# Fitting a minibinder to a helical face of a Gordonia DUF222 protein

Let's begin with the surface our binder covered: a patch of helices and an adjoining loop on a DUF222 domain-containing protein from Gordonia. It mixed alanines and phenylalanines with polar side chains, among them arginines and aspartates.

Here was the target, possibly a single domain of the protein: MQELHRITTELQTVDLTQCSDAEIVDVAAETERAIARLTFAGDRQLVEATERDLPRKTGHRSVIQFMTHRLRVAHPMRRRDQMSATATFPNLTGEPLPESPQV

And here was the starting minibinder, 92 residues long: MSDEEALDKLLDSFLESVEESDEKEVSNTIEVEWNGKKYTIHLAFMKASDDSPPFLQIYIPELQEVIPVEDGDTAEELIEDAKEQIKEVLSQ

This is the structural model for those sequences.
Amino acid sequence: MQELHRITTELQTVDLTQCSDAEIVDVAAETERAIARLTFAGDRQLVEATERDLPRKTGHRSVIQFMTHRLRVAHPMRRRDQMSATATFPNLTGEPLPESPQV
Amino acid sequence: MSDEEALDKLLDSFLESVEESDEKEVSNTIEVEWNGKKYTIHLAFMKASDDSPPFLQIYIPELQEVIPVEDGDTAEELIEDAKEQIKEVLSQ
Repeated sequence: MQELHRITTELQTVDLTQCSDAEIVDVAAETERAIARLTFAGDRQLVEATERDLPRKTGHRSVIQFMTHRLRVAHPMRRRDQMSATATFPNLTGEPLPESPQV
Repeated sequence: MSDEEALDKLLDSFLESVEESDEKEVSNTIEVEWNGKKYTIHLAFMKASDDSPPFLQIYIPELQEVIPVEDGDTAEELIEDAKEQIKEVLSQ
């Protein structure tokens, strides 16, 4: 987690005025790919937290309040739907289809 | 049948499943071969509701790629966009 914090801080402070047009597009594309992958990882964490009833155990009334107050999620209803979609993937919910067998 | 044609057929079949289902969440896992390599594609479609537009999540574990597909109002639009985005990712 300390390394992730370091990298995101560096990206937030980079001087973009020195980038070419192509470099701006490339950086934006890579940033969006990273956001999608991090959101997916966060969705898996929320599924696990929900399965363990952690929002209630940490003093929140609901998953939505947990998302807004503890996690600072801006759009909690949309994030709940993303989490639900990710939870349908077989390797995330505890009773998935098996991984592809090795030969 | 070409790899592109096979992928299109699998995603069209998934679209049919979404359209035939009354469930808000429809998911499937498909396996494709692309340029001699096998890929697993996890698909999860969340239908529109009063407070959320439709959403398609795609995960390809062999590439560690996550493709959120949100630019569209219908399952058909999202699945057609997904075909293009998956092909782009597999062709890297």

The binder met this surface mainly with its strands. Its A44, F55, Q57, Y59 and V66 covered the target's A36, F40, A85 and F89, while its E70 reached from a loop to pair with target R78.

Every structure and outcome you'll meet came from a predictive model, and nobody measured binding. Each mutant was built on the best design so far, which I'll call the current lead.

## 1. P68E

We began with P68E, on the binder's fourth strand, and the mutant ranked lower than the starting design. The proline had rested against target A36; with glutamate there, the model could not place the binder reliably. Perhaps a charge was hard to accommodate beside a methyl group, which offered nothing in exchange for lost water.

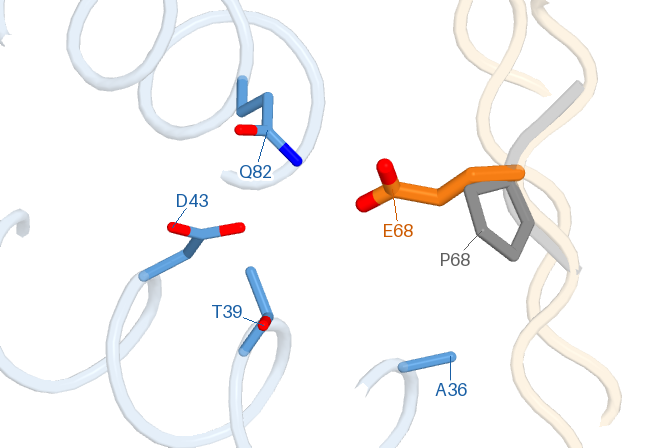
P68E overlaid on the starting pose, with the old side chain gray, the new one orange, and target A36, T39, D43 and Q82 blue. Here and below, any dashes link polar atoms that lie close in one sampled model; the text goes by what most predictions agree on, which may be fewer bonds.

## 2. K24E and P68Q

K24E in a loop, together with P68Q, was predicted to be tolerated, with no gain to displace the starting design. Binder K24 had grazed target D81, and glutamate put a like charge near that aspartate. Glutamine at 68 traded target A36 for Q82, while binder V66 lost touch with target R37. A neutral amide apparently suited 68 better than an acid, though the second swap clouded that comparison.

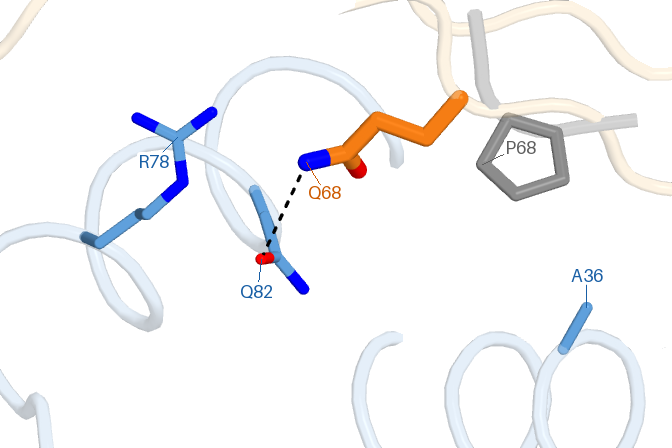
P68Q beside target A36, R78 and Q82.

## 3. F55E and Y59F

Two swaps on the third strand, F55E and Y59F, were together expected to hurt. Binder F55 had lain against target Q82 and A85, and binder Y59 against target F40 and F89, but the mutant had no dependable placement. I'd suspect exchanging a ring for a charge before I'd suspect removing a hydroxyl, although neither was tested alone.

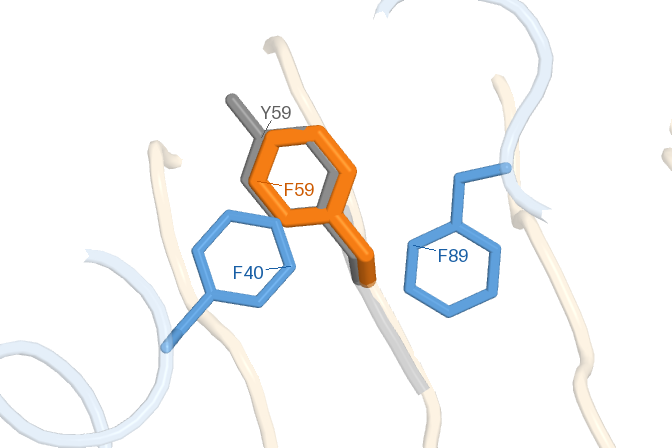
Y59F overlaid on the starting pose, near target F40 and F89.

## 4. T40D

With T40D, on the second strand, the ranking stayed about level, and the swap was left behind. Neither side chain kept a steady hold on the target. Elsewhere, binder K24 formed a salt bridge with target D81, and binder F55 reached target R78. So new contacts could appear without improving the prediction.

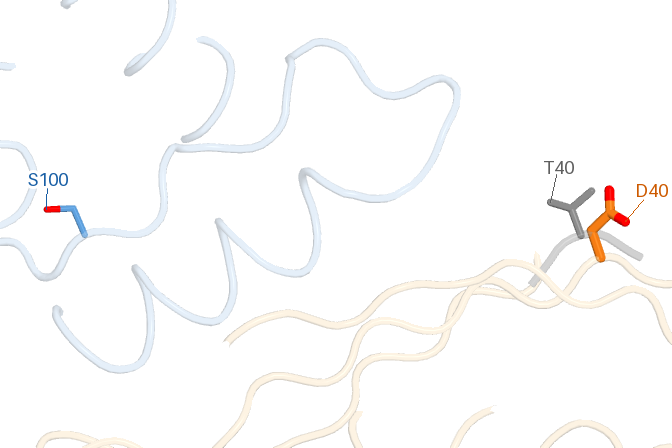
T40D with target S100.

## 5. H42G

Further along that strand, H42G was predicted to stabilize the complex, and this mutant became the current lead. Histidine had pressed against target F89 and P90, whereas glycine only brushed F89. Binder S52 lost its hydrogen bond to target D81.

Binder K24 and F55 gained the same contacts we just saw with T40D, where they had brought no benefit. A likelier explanation was that removing the ring eased crowding against the target's loop.

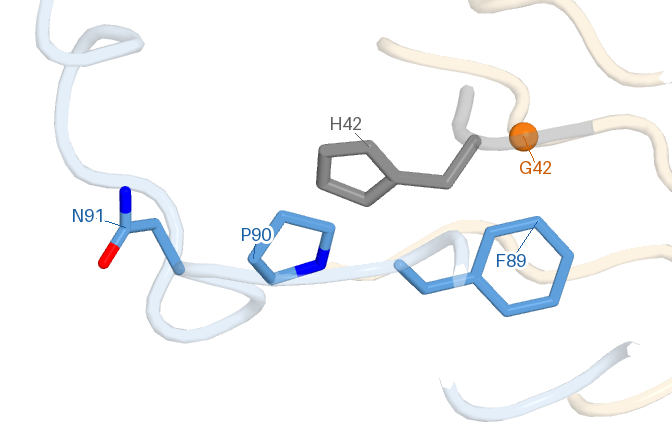
H42G beside target F89, P90 and N91.

## 6. E25I and Y59E

Next came E25I on the first strand with Y59E, a pair predicted to be damaging. In the current lead, binder E25 had hydrogen-bonded to target S84, and binder Y59 had leaned on target F40 and F89. Afterward the model was unsure where the binder belonged. A carboxylate plausibly made a poor partner for those greasy rings, but this mutant could not separate the swaps.

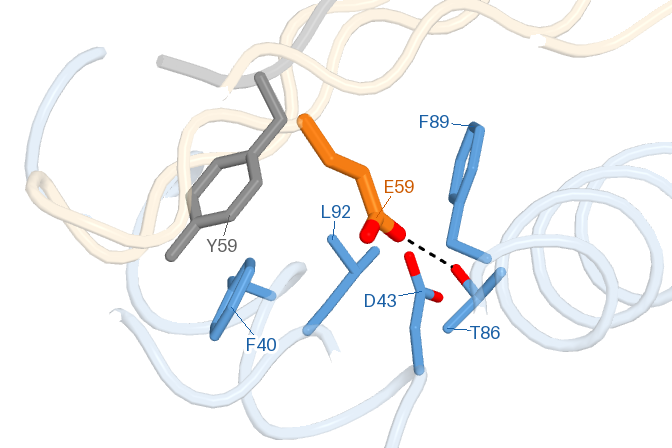
Y59E among target F40, D43, T86, F89 and L92.

## 7. F55Y

F55Y added just a hydroxyl, and the model judged the mutant far less likely to bind. The phenylalanine had nestled among target R78, D81 and Q82; with tyrosine, no convincing arrangement emerged. You might have thought those polar neighbors would welcome a hydroxyl. My reading was that the ring fitted snugly against their carbon-rich portions, leaving little room for an oxygen that needed its own partner.

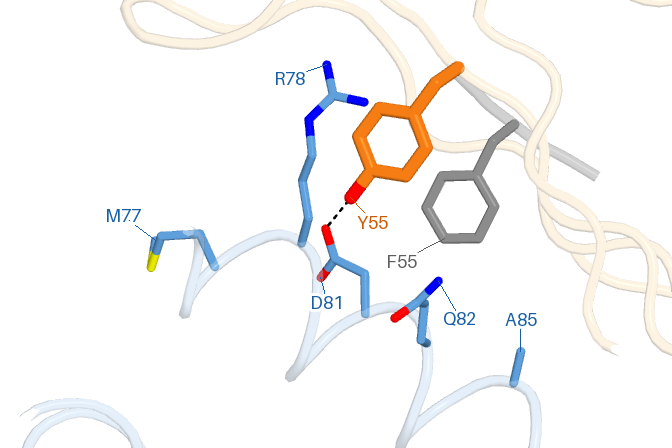
F55Y among target M77, R78, D81, Q82 and A85.

## 8. M46K and V66W

Combining M46K on the second strand with V66W on the fourth was expected to hurt badly. Binder M46 had touched target D81, and binder V66 had fitted against target A36, R37 and F40. Lysine might in principle have paired with that aspartate, but the complex was too uncertain to tell. Tryptophan may have overfilled a valine-sized space, though either swap could have been responsible.

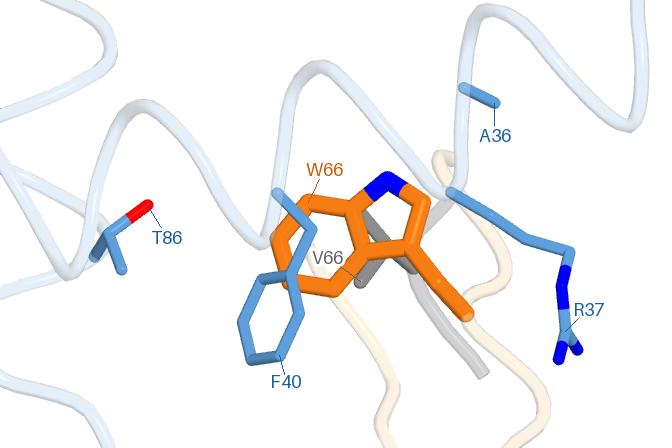
V66W near target A36, R37, F40 and T86.

## 9. E65S and P68E

On the fourth strand, E65S with P68E ranked far below the current lead. Binder E65 had made a salt bridge with target R33, and binder P68 had still rested on target A36. As before with glutamate at 68, the model found no trustworthy pose. Losing the salt bridge may have added to the cost, although the background now also included H42G.

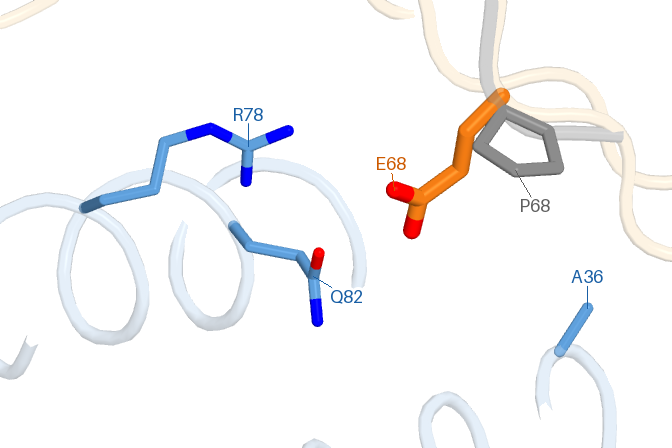
P68E overlaid on the current lead's pose, near target A36, R78 and Q82.

## 10. G42D

Back at binder position 42, G42D was predicted to destabilize the complex severely. Glycine had scarcely met target F89, and aspartate left the binder without a well-defined position. We now had an order: glycine, then histidine, then apparently aspartate. Size alone would not explain that, so I inferred that negative charge carried an extra penalty beside the target's nonpolar F89 and P90.

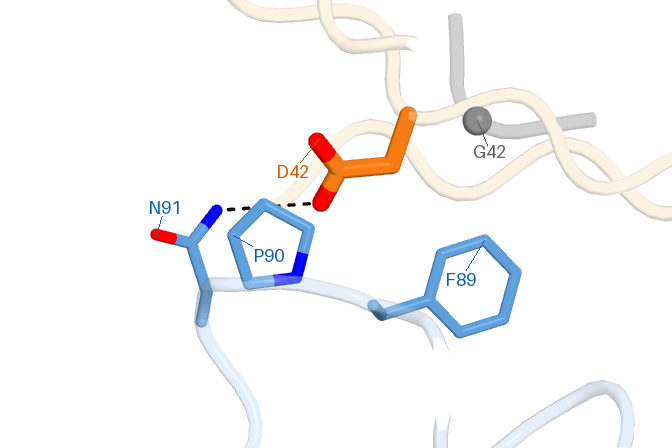
G42D beside target F89, P90 and N91.

## 11. Q57L

Q57L, on the third strand, was expected to help, and it joined H42G in the current lead. Glutamine had hydrogen-bonded to target T86 and touched F89. Leucine gave up that bond and settled against target A85, T86 and F89. Why might that have paid? An interface hydrogen bond largely replaces bonds to water, so covering nonpolar surface was probably worth more here.

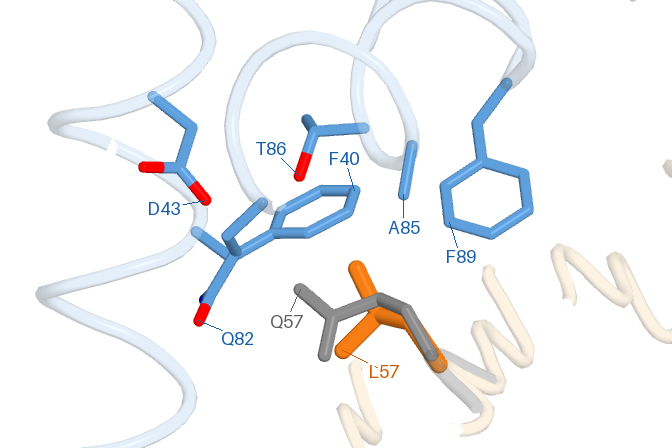
Q57L among target F40, A85, T86 and F89.

## 12. S52N and P68Y

The loop swap S52N, paired with P68Y, ranked higher, and both were carried forward. Serine had only skimmed target R78 and D81; asparagine lay against the former and hydrogen-bonded to the latter. Tyrosine kept proline's contact with target A36, extended to T39 and Q82, and hydrogen-bonded to the backbone of F40.

The binder also shifted, and its L57 now met target F40. Both longer side chains seemed to bridge gaps, so neither could claim the gain alone.

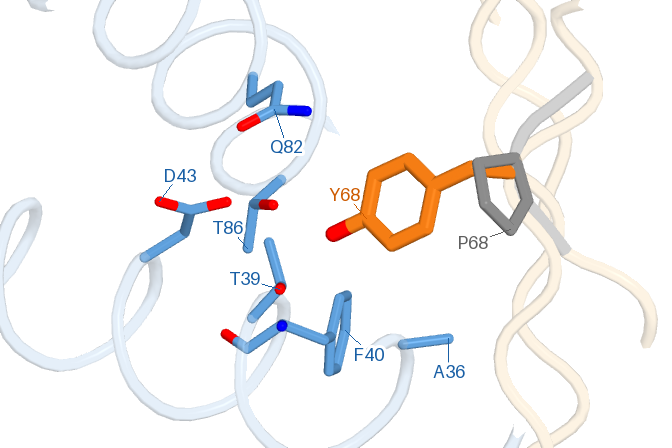
P68Y among target A36, T39, F40, D43 and Q82.

## 13. L57I and E65Q

By the model, L57I with E65Q made binding less likely. Isoleucine retained target F40 and F89 but lost A85 and T86, perhaps because it branches closer to the backbone than leucine. Glutamine at 65 reduced the salt bridge with target R33 to a glancing touch. Either loss could have mattered, and new contacts from binder E25, M46 and L63 to target S84, A85 and R33, respectively, did not compensate.

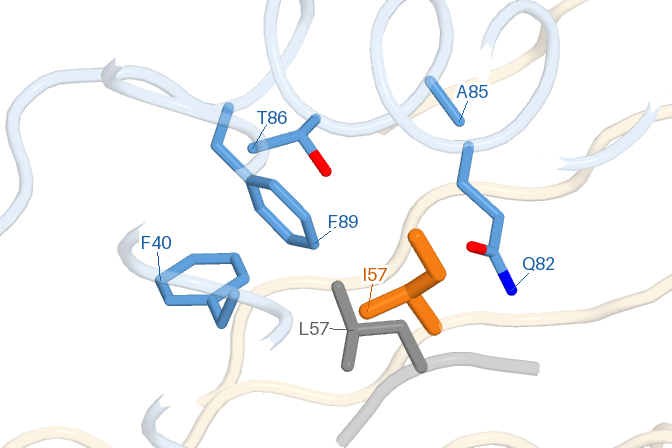
L57I near target F40, A85, T86 and F89.

## 14. E25I and D71N

E25I returned, now with the loop swap D71N, and the pair was predicted to be advantageous. Both entered the current lead. Glutamate had hydrogen-bonded to target S84 and touched T88, while isoleucine simply sat against S84. Binder position 71 had no lasting target contact in either form.

Elsewhere, binder E65 gained a salt bridge with target R37 as binder Q64 lost its backbone hydrogen bond to that arginine. These contacts didn't identify which swap helped, but the result pointed toward Y59E as the trouble in mutant 6.

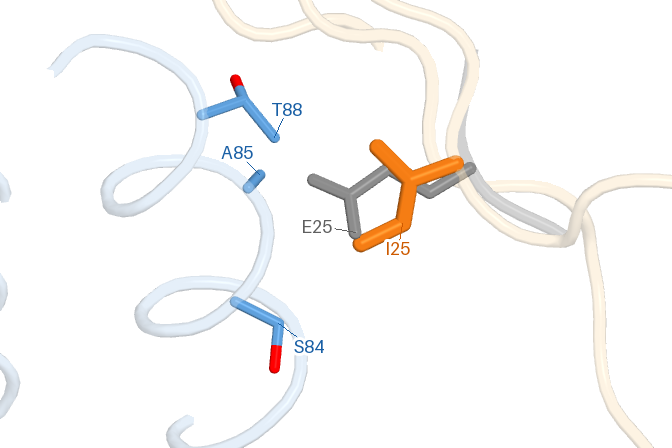
E25I beside target S84, A85 and T88.

## 15. Y39K

Y39K, on the second strand, was expected neither to help nor to hurt, and the current lead stood. Neither residue consistently engaged the target, which was presumably why so large a chemical change passed unnoticed.

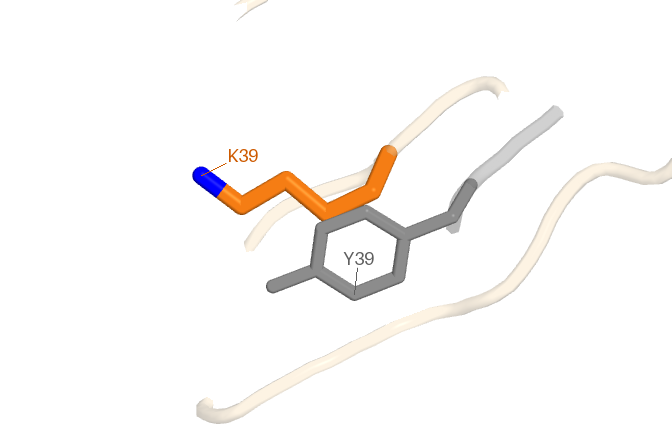
Y39K, with no target residue close enough to be drawn.

## 16. M46V

The model tolerated M46V, ranking it about even with the current lead, so methionine stayed. Valine preserved the contact with target D81, while target A85 gained binder I25 as a neighbor and lost binder F55. Methionine's full length appeared unnecessary here.

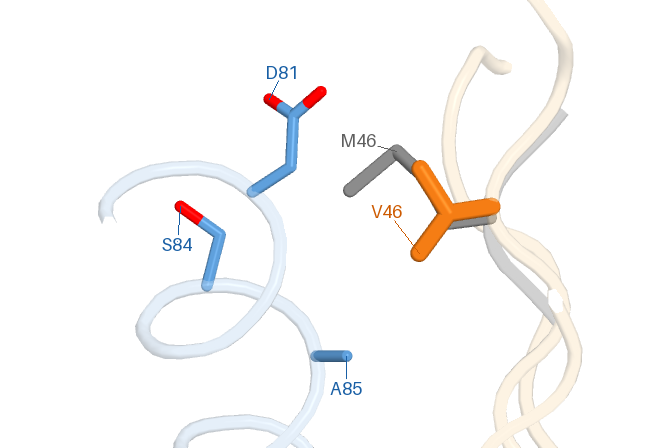
M46V beside target D81, S84 and A85.

## 17. E62Q

Removing a loop charge with E62Q left predicted binding essentially unchanged, and the swap was not kept. Neither side chain made a persistent target contact. Binder N52 picked up a hydrogen bond to the backbone of target M77, with no evident benefit.

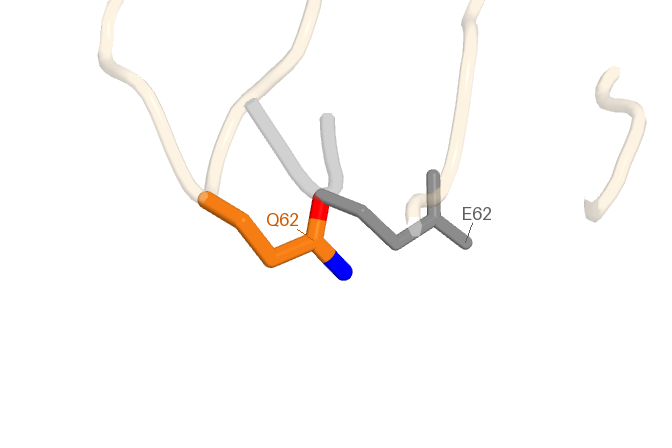
E62Q, with no target residue near enough to appear.

## What this target asked of a binder

The best design was mutant 14, which carried E25I, H42G, S52N, Q57L, P68Y and D71N. It ranked far above the start, and the model was confident of its interface.

Its sequence was: MSDEEALDKLLDSFLESVEESDEKIVSNTIEVEWNGKKYTIGLAFMKASDDNPPFLLIYIPELQEVIYVENGDTAEELIEDAKEQIKEVLSQ

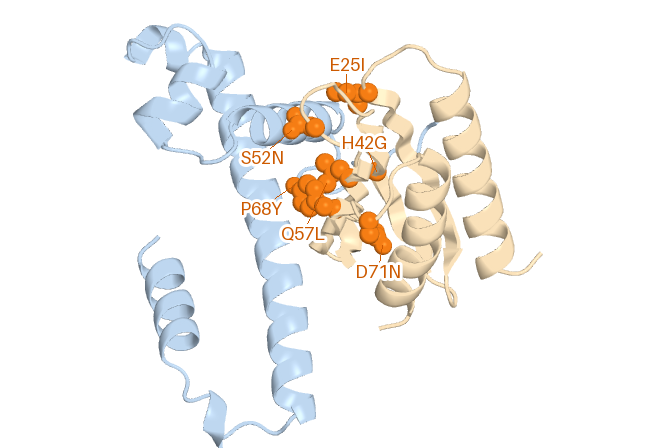
The whole final complex, with the target pale blue, the binder pale orange, and side chains that differ from the start as orange spheres.

So what did the predictions favor? At the center, they favored a closely fitted, largely nonpolar face. Binder A44, L57 and Y59 together covered target F40, A85 and F89, flanked by phenylalanine at binder position 55 and a compact valine at 66. The clearest single gains were leucine at 57 and glycine at 42, which seemed to leave room for the target's loop.

Around that center, the preferred design matched the target's polar groups. Binder N52 hydrogen-bonded to target D81, binder Y68 to target D43 and the F40 backbone, and binder E65 and E70 paired with target R37 and R78. Support for binder N52, Y68 and I25 came only from paired swaps, and its A44 and E70 were never varied. Position 46 accepted methionine or valine.

As for what to avoid on the binder, the predictions argued directly against acids at 42 and 68 and tyrosine at 55. Paired swaps also cast suspicion on acids at 55 and 59, isoleucine at 57, lysine at 46, tryptophan at 66 and losing the charge at 65. What I'd have you take home is that the model preferred snug, uncharged side chains in the middle, with acids at the rim where the target's arginines could meet them.